# Antibody Fv design against a bacterial DUF523 domain-containing protein

Target sequence: MMVLISACLLGIRCRYDNKILKLEPSQKKIINNLIKHEVLIPVCPEQLGGLPTPRSPAKIIKNKVMNEQGIDVTQNFKNGAVQIVKLAKIFKIKTVYLKNSSPSCGKSGITTKNLRKLPVKIYHI

Starting Fv: VH: QVQLVESGGGVVQPGRSLRLSCAASGFTFSDYPMHWVRQTPDRGLEWVAIIEQNPGRKFYADSVKGRFTISRDNYKNTLYLQMNSLRAEDTAVYFCARDYTVFKTKKDKEYWGQGTLVTVSS VL: DIQMTQSPSTLSASVGDRVTITCRASQSNPDFFAWYQQKPGKAPKLLIYKASNLYTGVPSRFSGSGSGTEFTLTISGLQPDDFVTYYCLQLLPPRTFGQGTKVEIK

This is the structural model for those sequences.
């Protein structure tokens, strides 16, 4: 089965802070099982939207996404989400694993909101 | 040690151009957005421009938009400000700065250069 | 454009005093706000970021508060090195500094 997964969960250097994510034991168990049994498509919505690594962290303010430098990055986040939805459609993705606590991948994140328009199961880990 | 050293200031006539340089050392220059900020005794501090790391989007204060261009050379660890069509009100000390970040390390502090004086007068 | 008013322009105080500097902006801002200190002949130094967070290495006598259109810097127990100039900065576009407050010894 093909599964979309946040690239940072696989140790890819794509986080805003330029660090490799340190996984909790429960995250490691889930990730290891996915590596053994699924075909993983790693994605970073923020990089797909044209943002660099490292980058200033961002947060959602009303209907905008603003970074800590005061730059409006809303369109970058939206463009990244569109690319994730496109990948999900092309590969007929049924299951997505996203890093929680993120303005793109978290439960209220821009990418999550766009994916909810599709018949996919989203796990936030 | 992080250092930022500005150069290229001087006295120029209105309508002329200058290019300022800011040599950076002691950190991975390409990882950070960079700013220019200017200061005069009567107007105080004024933000001028920011350039992102790579692909290096650029944003300007309205007072300089269309006349100034911020750029960077990540191989030379150098930030530039090309100042065209200079006016008397552009007279200021110009600082380059690496803004603070949320990287919770001692390396991710805010740093400023010493400044370089630009005087635009007849 | 954002209008920013920093007050007072000059403040006279004694060592040990508690002082407050205020910035008012014409546009609402949740916490994209910072405070800077500047000694004569030196570049500005960051004191407070995100309206209320103390920057690394800054003494705890400095504190920031506020949201919306009004932000304050408070210095509790002024020290001799604090008699310098202070600037606020709002970081939402357009990035705008306040006019400055010179703190002078009485």
């Amino acid at each position: 089965m093909m599964v979309l997964i946040s690239a940072c969960l696989l140790g890819i250097r794509c986080r805003y802070d330029n660090k490799i994510l340190k996984l909790e034991p429960s995250q490691k168990k889930i990730i290891n099982n996915l590596i053994k049994h699924e075909v993983l498509i790693p994605v970073c919505p923020e990089q797909l939207g044209g943002l660099p690594t490292p980058r200033s962290p961002a947060k959602i303010i009303k209907n905008k996404v603003m970074n800590e430098q005061g730059i409006d990055v809303t369109q970058n986040f939206k463009n990244g989400a569109v690319q994730i939805v496109k990948l999900a459609k092309i590969f007929k993705i049924k299951t997505v694993y996203l890093k929680n606590s993120s303005p793109s991948c978290g439960k209220s994140g821009i990418t999550t909101k766009n994916l909810r328009k599709l018949p996919v199961k989203i796990y936030h880990i | 040690q992080v250092q930022l050293v500005e150069s290229g200031g001087g006295v120029v006539q209105p309508g002329r151009s200058l290019r300022l340089s800011c040599a950076a050392s002691g950190f991975t220059f390409s990882d950070y957005p960079m700013h220019w900020v200017r200061q005069t005794p009567d107007r105080g501090l004024e933000w001028v421009a920011i350039i992102e790391q790579n692909p290096g989007r650029k944003f300007y204060a309205d007072s300089v938009k269309g006349r100034f261009t911020i750029s960077r050379d990540n191989y030379k660890n150098t930030l530039y400000l090309q100042m065209n069509s200079l006016r008397a009100e552009d007279t200021a000390v110009y600082f380059c700065a690496r803004d603070y970040t949320v990287f919770k390390t001692k390396k991710d502090k805010e740093y400023w250069g010493q400044g370089t004086l630009v005087t635009v007068s007849s | 454009d954002i209008q920013m008013t920093q007050s007072p322009s000059t403040l006279s105080a004694s060592v040990g005093d508690r002082v407050t500097i205020t910035c008012r902006a014409s546009q609402s801002n949740p916490d994209f706000f910072a405070w800077y200190q500047q000694k004569p002949g030196k570049a500005p130094k960051l004191l407070i970021y995100k309206a209320s967070n103390l920057y690394t290495g800054v003494p705890s006598r400095f504190s920031g508060s506020g949201s919306g259109t009004e932000f304050t810097l408070t210095i509790s127990g002024l020290q001799p090195d604090d008699f310098v100039t202070y600037y606020c900065l709002q970081l939402l576009p357009p990035r705008t500094f306040g006019q400055g407050t010179k703190v002078e010894i009485k």

The site spans the target's Pro52–Pro57 loop, strand residues Lys59, Ile61, Met66 and Asn67, the Glu68–Ile71 loop, and helical Asn76. Antibody residues carry a VH or VL label and are numbered sequentially along each chain; unlabelled residues belong to the target.

All structures and binding outcomes here are computational estimates, and none has been measured. Each step modifies the template, the best design so far, and is compared with it.

## The flanks of the site

Q: What does VL Asn29Asp do in CDR-L1?

A: Predicted binding is improved, and this design becomes the template. The asparagine has no steady target contact, whereas the aspartate forms a salt bridge with Lys59 and rests against Ile61. Pairing an acid with the lysine probably explains the gain.

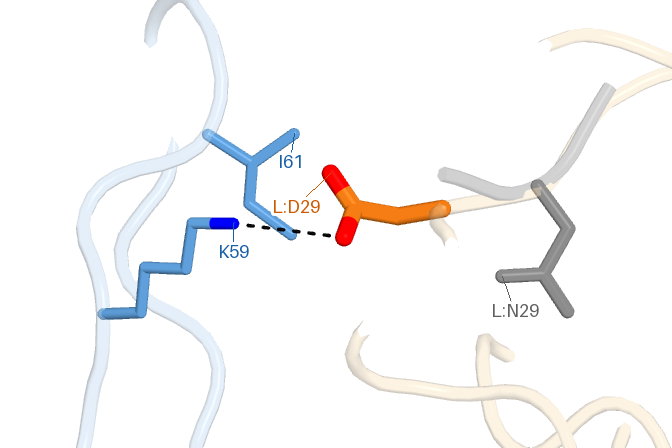
VL Asn29Asp beside Lys59 and Ile61, with the old side chain gray, the new one orange and target residues blue. Dashes in these pictures mark polar contacts in a single prediction; the discussion ignores those that don't recur across predictions.

Q: How does VH Thr101Asp fare in CDR-H3?

A: It is predicted to impair binding and is dropped. The threonine lies against Glu68 and hydrogen-bonds to Gln69; the aspartate only grazes Pro57 and Glu68. Repulsion between the two carboxylates is a likely cause.

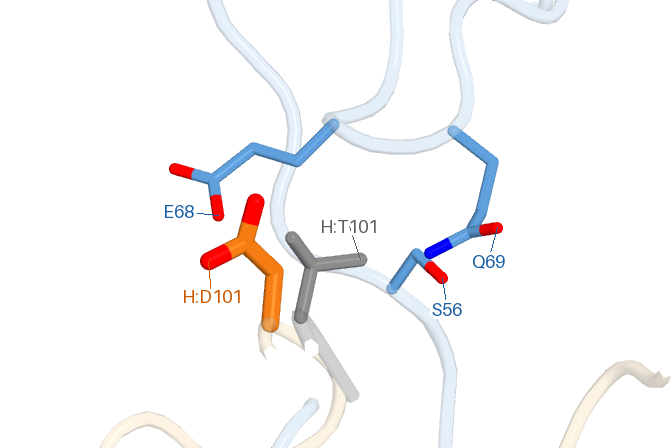
VH Thr101Asp with Ser56, Glu68 and Gln69.

Q: What follows from VH Arg57His in CDR-H2?

A: The variant scores below the template, so arginine stays. Its hydrogen bond to Asn76 gives way to faint histidine contacts with Gly50, Leu51 and Asn76. The shorter side chain may lack the necessary reach.

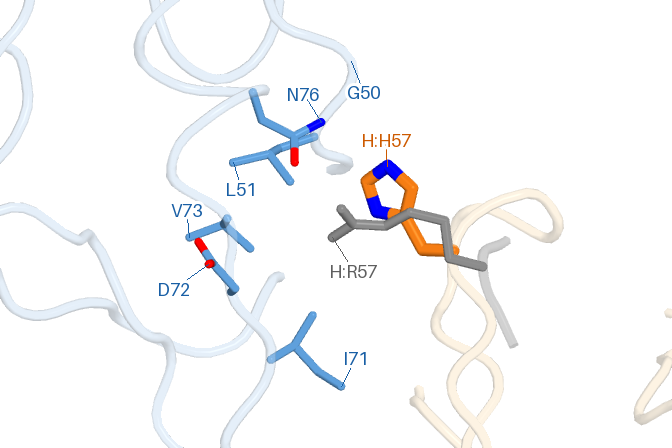
VH Arg57His with Gly50, Leu51, Ile71, Val73 and Asn76.

Q: What is the effect of VH Phe103Trp in CDR-H3?

A: Predicted binding is essentially unchanged, and phenylalanine is kept. It sits against Asp17 and Pro54, while tryptophan merely brushes Tyr16. A new contact between VL Leu92 and Ile61 may offset the loss.

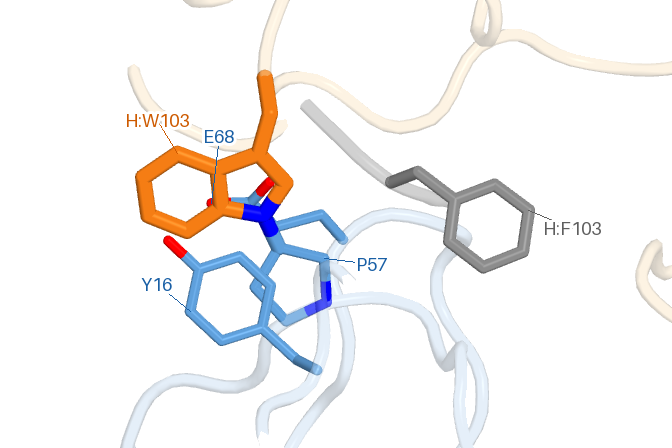
VH Phe103Trp with Tyr16, Pro57 and Glu68, the old binder overlaid on the new pose.

## Around the Glu68–Ile71 loop

Q: What happens with VL Pro93Val in CDR-L3?

A: The variant is predicted to bind more tightly and becomes the template. Proline contacts Met66 and Gly70; valine contacts Gly70 and Ile71 and makes a backbone-to-backbone hydrogen bond with Gly70. Proline has no amide hydrogen to donate, so replacing it plausibly enables this bond. The pose also shifts: VH Asp31 and VH Gln53 lose contacts with Pro54, and VH Phe103 settles against Pro57, Ala58 and Lys59.

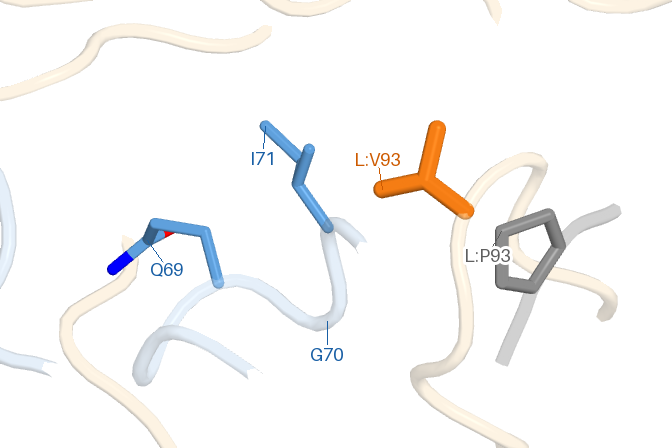
VL Pro93Val with Gln69, Gly70 and Ile71, the old binder overlaid on the new pose.

Q: How does VH Thr101Lys compare?

A: This substitution is predicted to be beneficial and is carried forward. In the shifted pose the threonine hardly reaches Glu68 or Gln69, but lysine lies against Glu68. The backbone of VH Phe103 gains a hydrogen bond to Glu68, although VH His35 and VL Arg95 each lose one to Gln69. Together with the aspartate result, this suggests a preference for positive charge here.

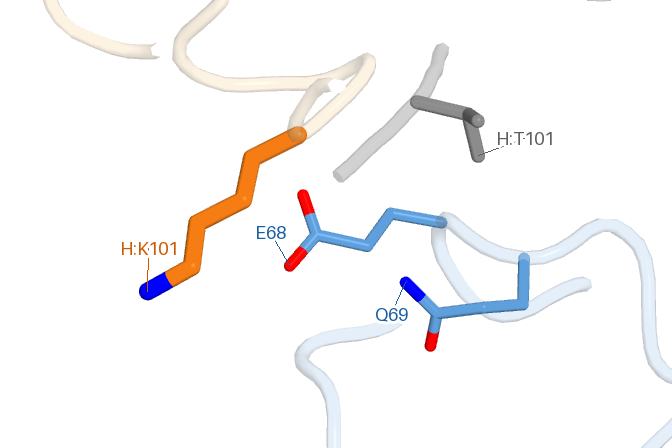
VH Thr101Lys with Glu68 and Gln69.

Q: What does VL Leu91Phe do in CDR-L3?

A: Predicted binding is reduced, and the template stands. The ring presses on Gln69 and Gly70, which leucine only skims. However, VL Phe32 loses contact with Glu68 and Gly70, and the salt bridge from VL Asp31 to Lys59 disappears. The bulky ring seems to gain contacts at its neighbours' expense.

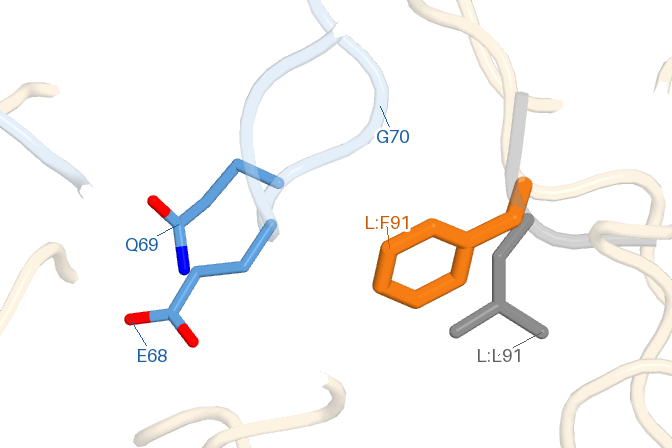
VL Leu91Phe with Glu68, Gln69 and Gly70.

Q: What comes of combining VH Tyr32His in CDR-H1 with VH Lys104Arg in CDR-H3?

A: The pair is predicted to be neutral and is not kept. Neither residue at VH position 32 holds a steady target contact, and arginine gives up the lysine's marginal contact with Glu68. Gains and losses elsewhere may roughly cancel.

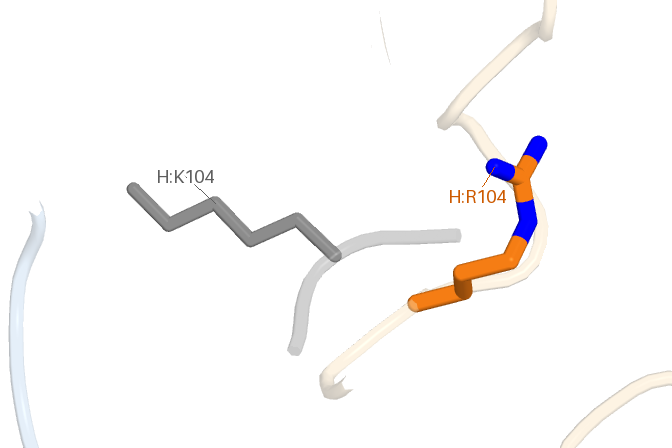
VH Lys104Arg, the old binder overlaid on the new pose, with no target residue near enough to draw.

Q: How does VL Phe32Val fare in CDR-L1?

A: The variant is predicted to bind more weakly, so phenylalanine remains. Its ring spans Ile61, Met66, Asn67, Glu68 and Gly70, whereas valine makes no lasting contact. A small hydrophobic side chain apparently cannot cover this patch.

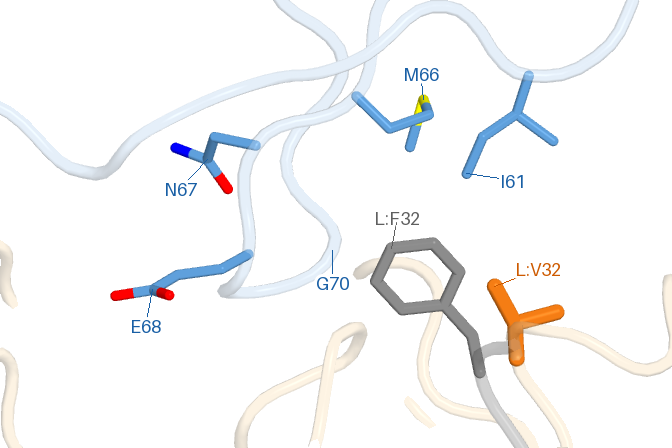
VL Phe32Val with Ile61, Met66, Asn67, Glu68 and Gly70.

Q: What is the result of VH Lys101Leu?

A: It is predicted to be deleterious, and lysine stays. Both side chains lie against Glu68, so contacts alone do not explain the difference. Charge is the likely reason, since lysine fares better here than both threonine and leucine, and aspartate worse than threonine.

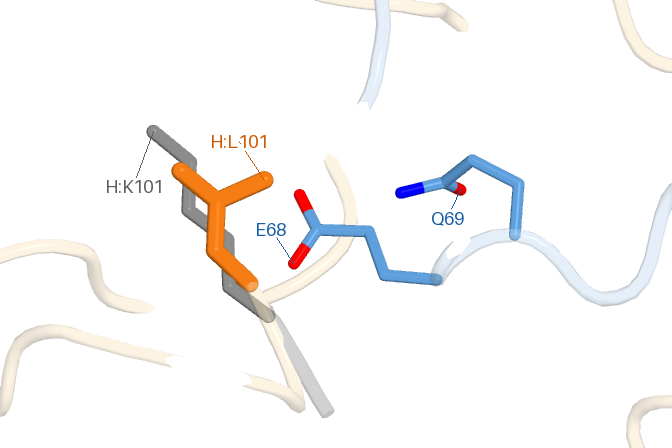
VH Lys101Leu with Glu68 and Gln69.

Q: What do VH Tyr100Leu in CDR-H3 and VL Leu91Lys do together?

A: The pair is predicted to improve binding, and both substitutions enter the template. VH Leu100 grazes Glu68 and Gln69, where tyrosine has no steady contact, and VL Lys91 skims Gln69 and Gly70 as leucine does. Elsewhere, VH His35 regains its hydrogen bond to Gln69, VH Gln53 trades a hydrogen bond to Ser56 for contacts with Pro54 and Arg55, and VH Phe103 leaves Pro57 and Ala58. The benefit may be indirect, and neither substitution can be credited alone.

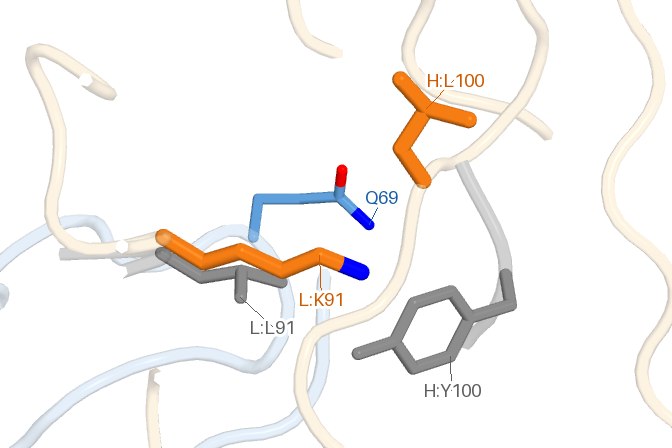
VL Leu91Lys and VH Tyr100Leu with Gln69.

## CDR-H2 and the CDR3 loops

Q: What does VH Asn54Ser do in CDR-H2?

A: The variant scores about level with the template, which is retained. Asparagine and serine both rest on Pro52, suggesting that either small polar residue serves.

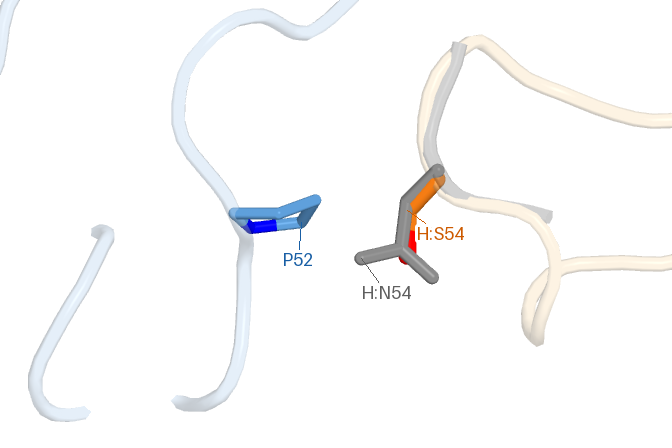
VH Asn54Ser with Pro52.

Q: What about VH Lys104Arg on its own?

A: Predicted binding is about the same, and lysine is kept. The substitution preserves the charge, and neither side chain engages the target steadily in this template.

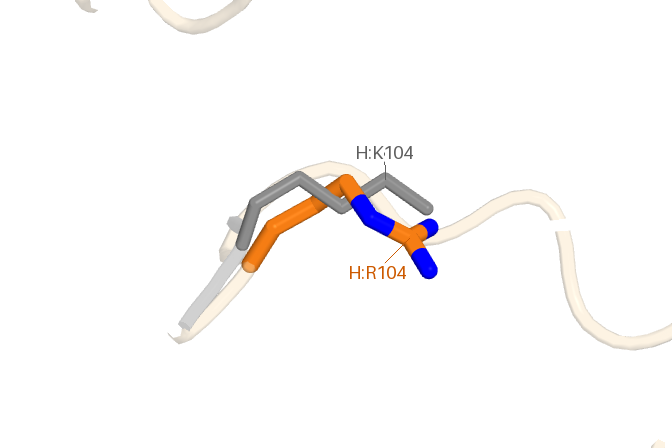
VH Lys104Arg, with no target residue near enough to draw.

Q: How do VH Glu52Leu in CDR-H2 and VL Val93Ser fare together?

A: Predicted binding is greatly reduced, and both are discarded. The glutamate hydrogen-bonds to Asn67 and contacts Ile71; leucine cannot make that bond and only brushes Asn67, Gln69 and Ile71. Serine keeps the backbone bond to Gly70 and the Ile71 contact, but no longer packs against Gly70. VH His35 also loses its bond to Gln69, and VH Ile50 its contact with Ile71. Weaker support around this loop is a plausible cause, though the two effects cannot be separated.

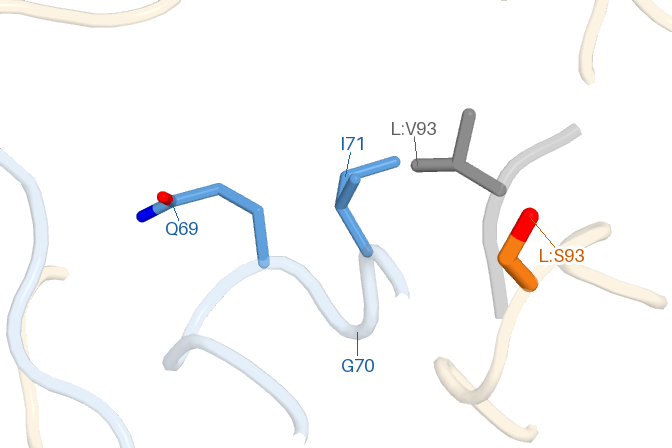
VL Val93Ser with Gln69, Gly70 and Ile71.

## The whole interface

The best design carries VL Asn29Asp, VL Leu91Lys, VL Pro93Val, VH Tyr100Leu and VH Thr101Lys. It scores far above the starting Fv in predicted binding, and its interface is modelled with confidence.

Final Fv: VH: QVQLVESGGGVVQPGRSLRLSCAASGFTFSDYPMHWVRQTPDRGLEWVAIIEQNPGRKFYADSVKGRFTISRDNYKNTLYLQMNSLRAEDTAVYFCARDLKVFKTKKDKEYWGQGTLVTVSS VL: DIQMTQSPSTLSASVGDRVTITCRASQSDPDFFAWYQQKPGKAPKLLIYKASNLYTGVPSRFSGSGSGTEFTLTISGLQPDDFVTYYCLQKLVPRTFGQGTKVEIK

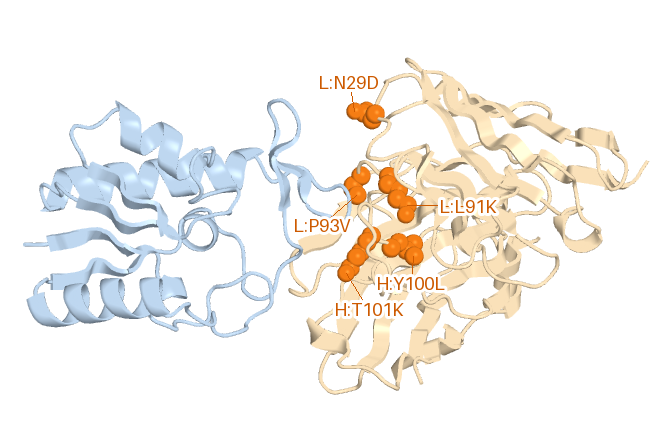
The final complex, with the target pale blue, the Fv pale orange and side chains that differ from the start as orange spheres.

The predictions favor a binder that surrounds the Glu68–Ile71 loop. Glu68 suits a positive partner, VH Lys101, which forms a salt bridge with it in the final model. Asn67 takes a hydrogen bond from VH Glu52, and Gln69 bonds with VH His35, VH Asp99 and VL Arg95. Gly70 pairs with the backbone of VL Val93, whose side chain joins VH Ile50 and VH Phe59 against Ile71.

On the flanks, the models favor an aromatic ring at VL position 32 over Ile61 and Met66, and arginine over histidine at VH position 57. Aspartate is favored at VL position 29, although its Lys59 salt bridge is not a steady feature of the final model. VH positions 54, 103 and 104 tolerate the conservative substitutions tried.

The predictions argue against aspartate or leucine at VH position 101, proline at VL position 93, phenylalanine at VL position 91, valine at VL position 32, and the combination of VH Glu52Leu with VL Val93Ser.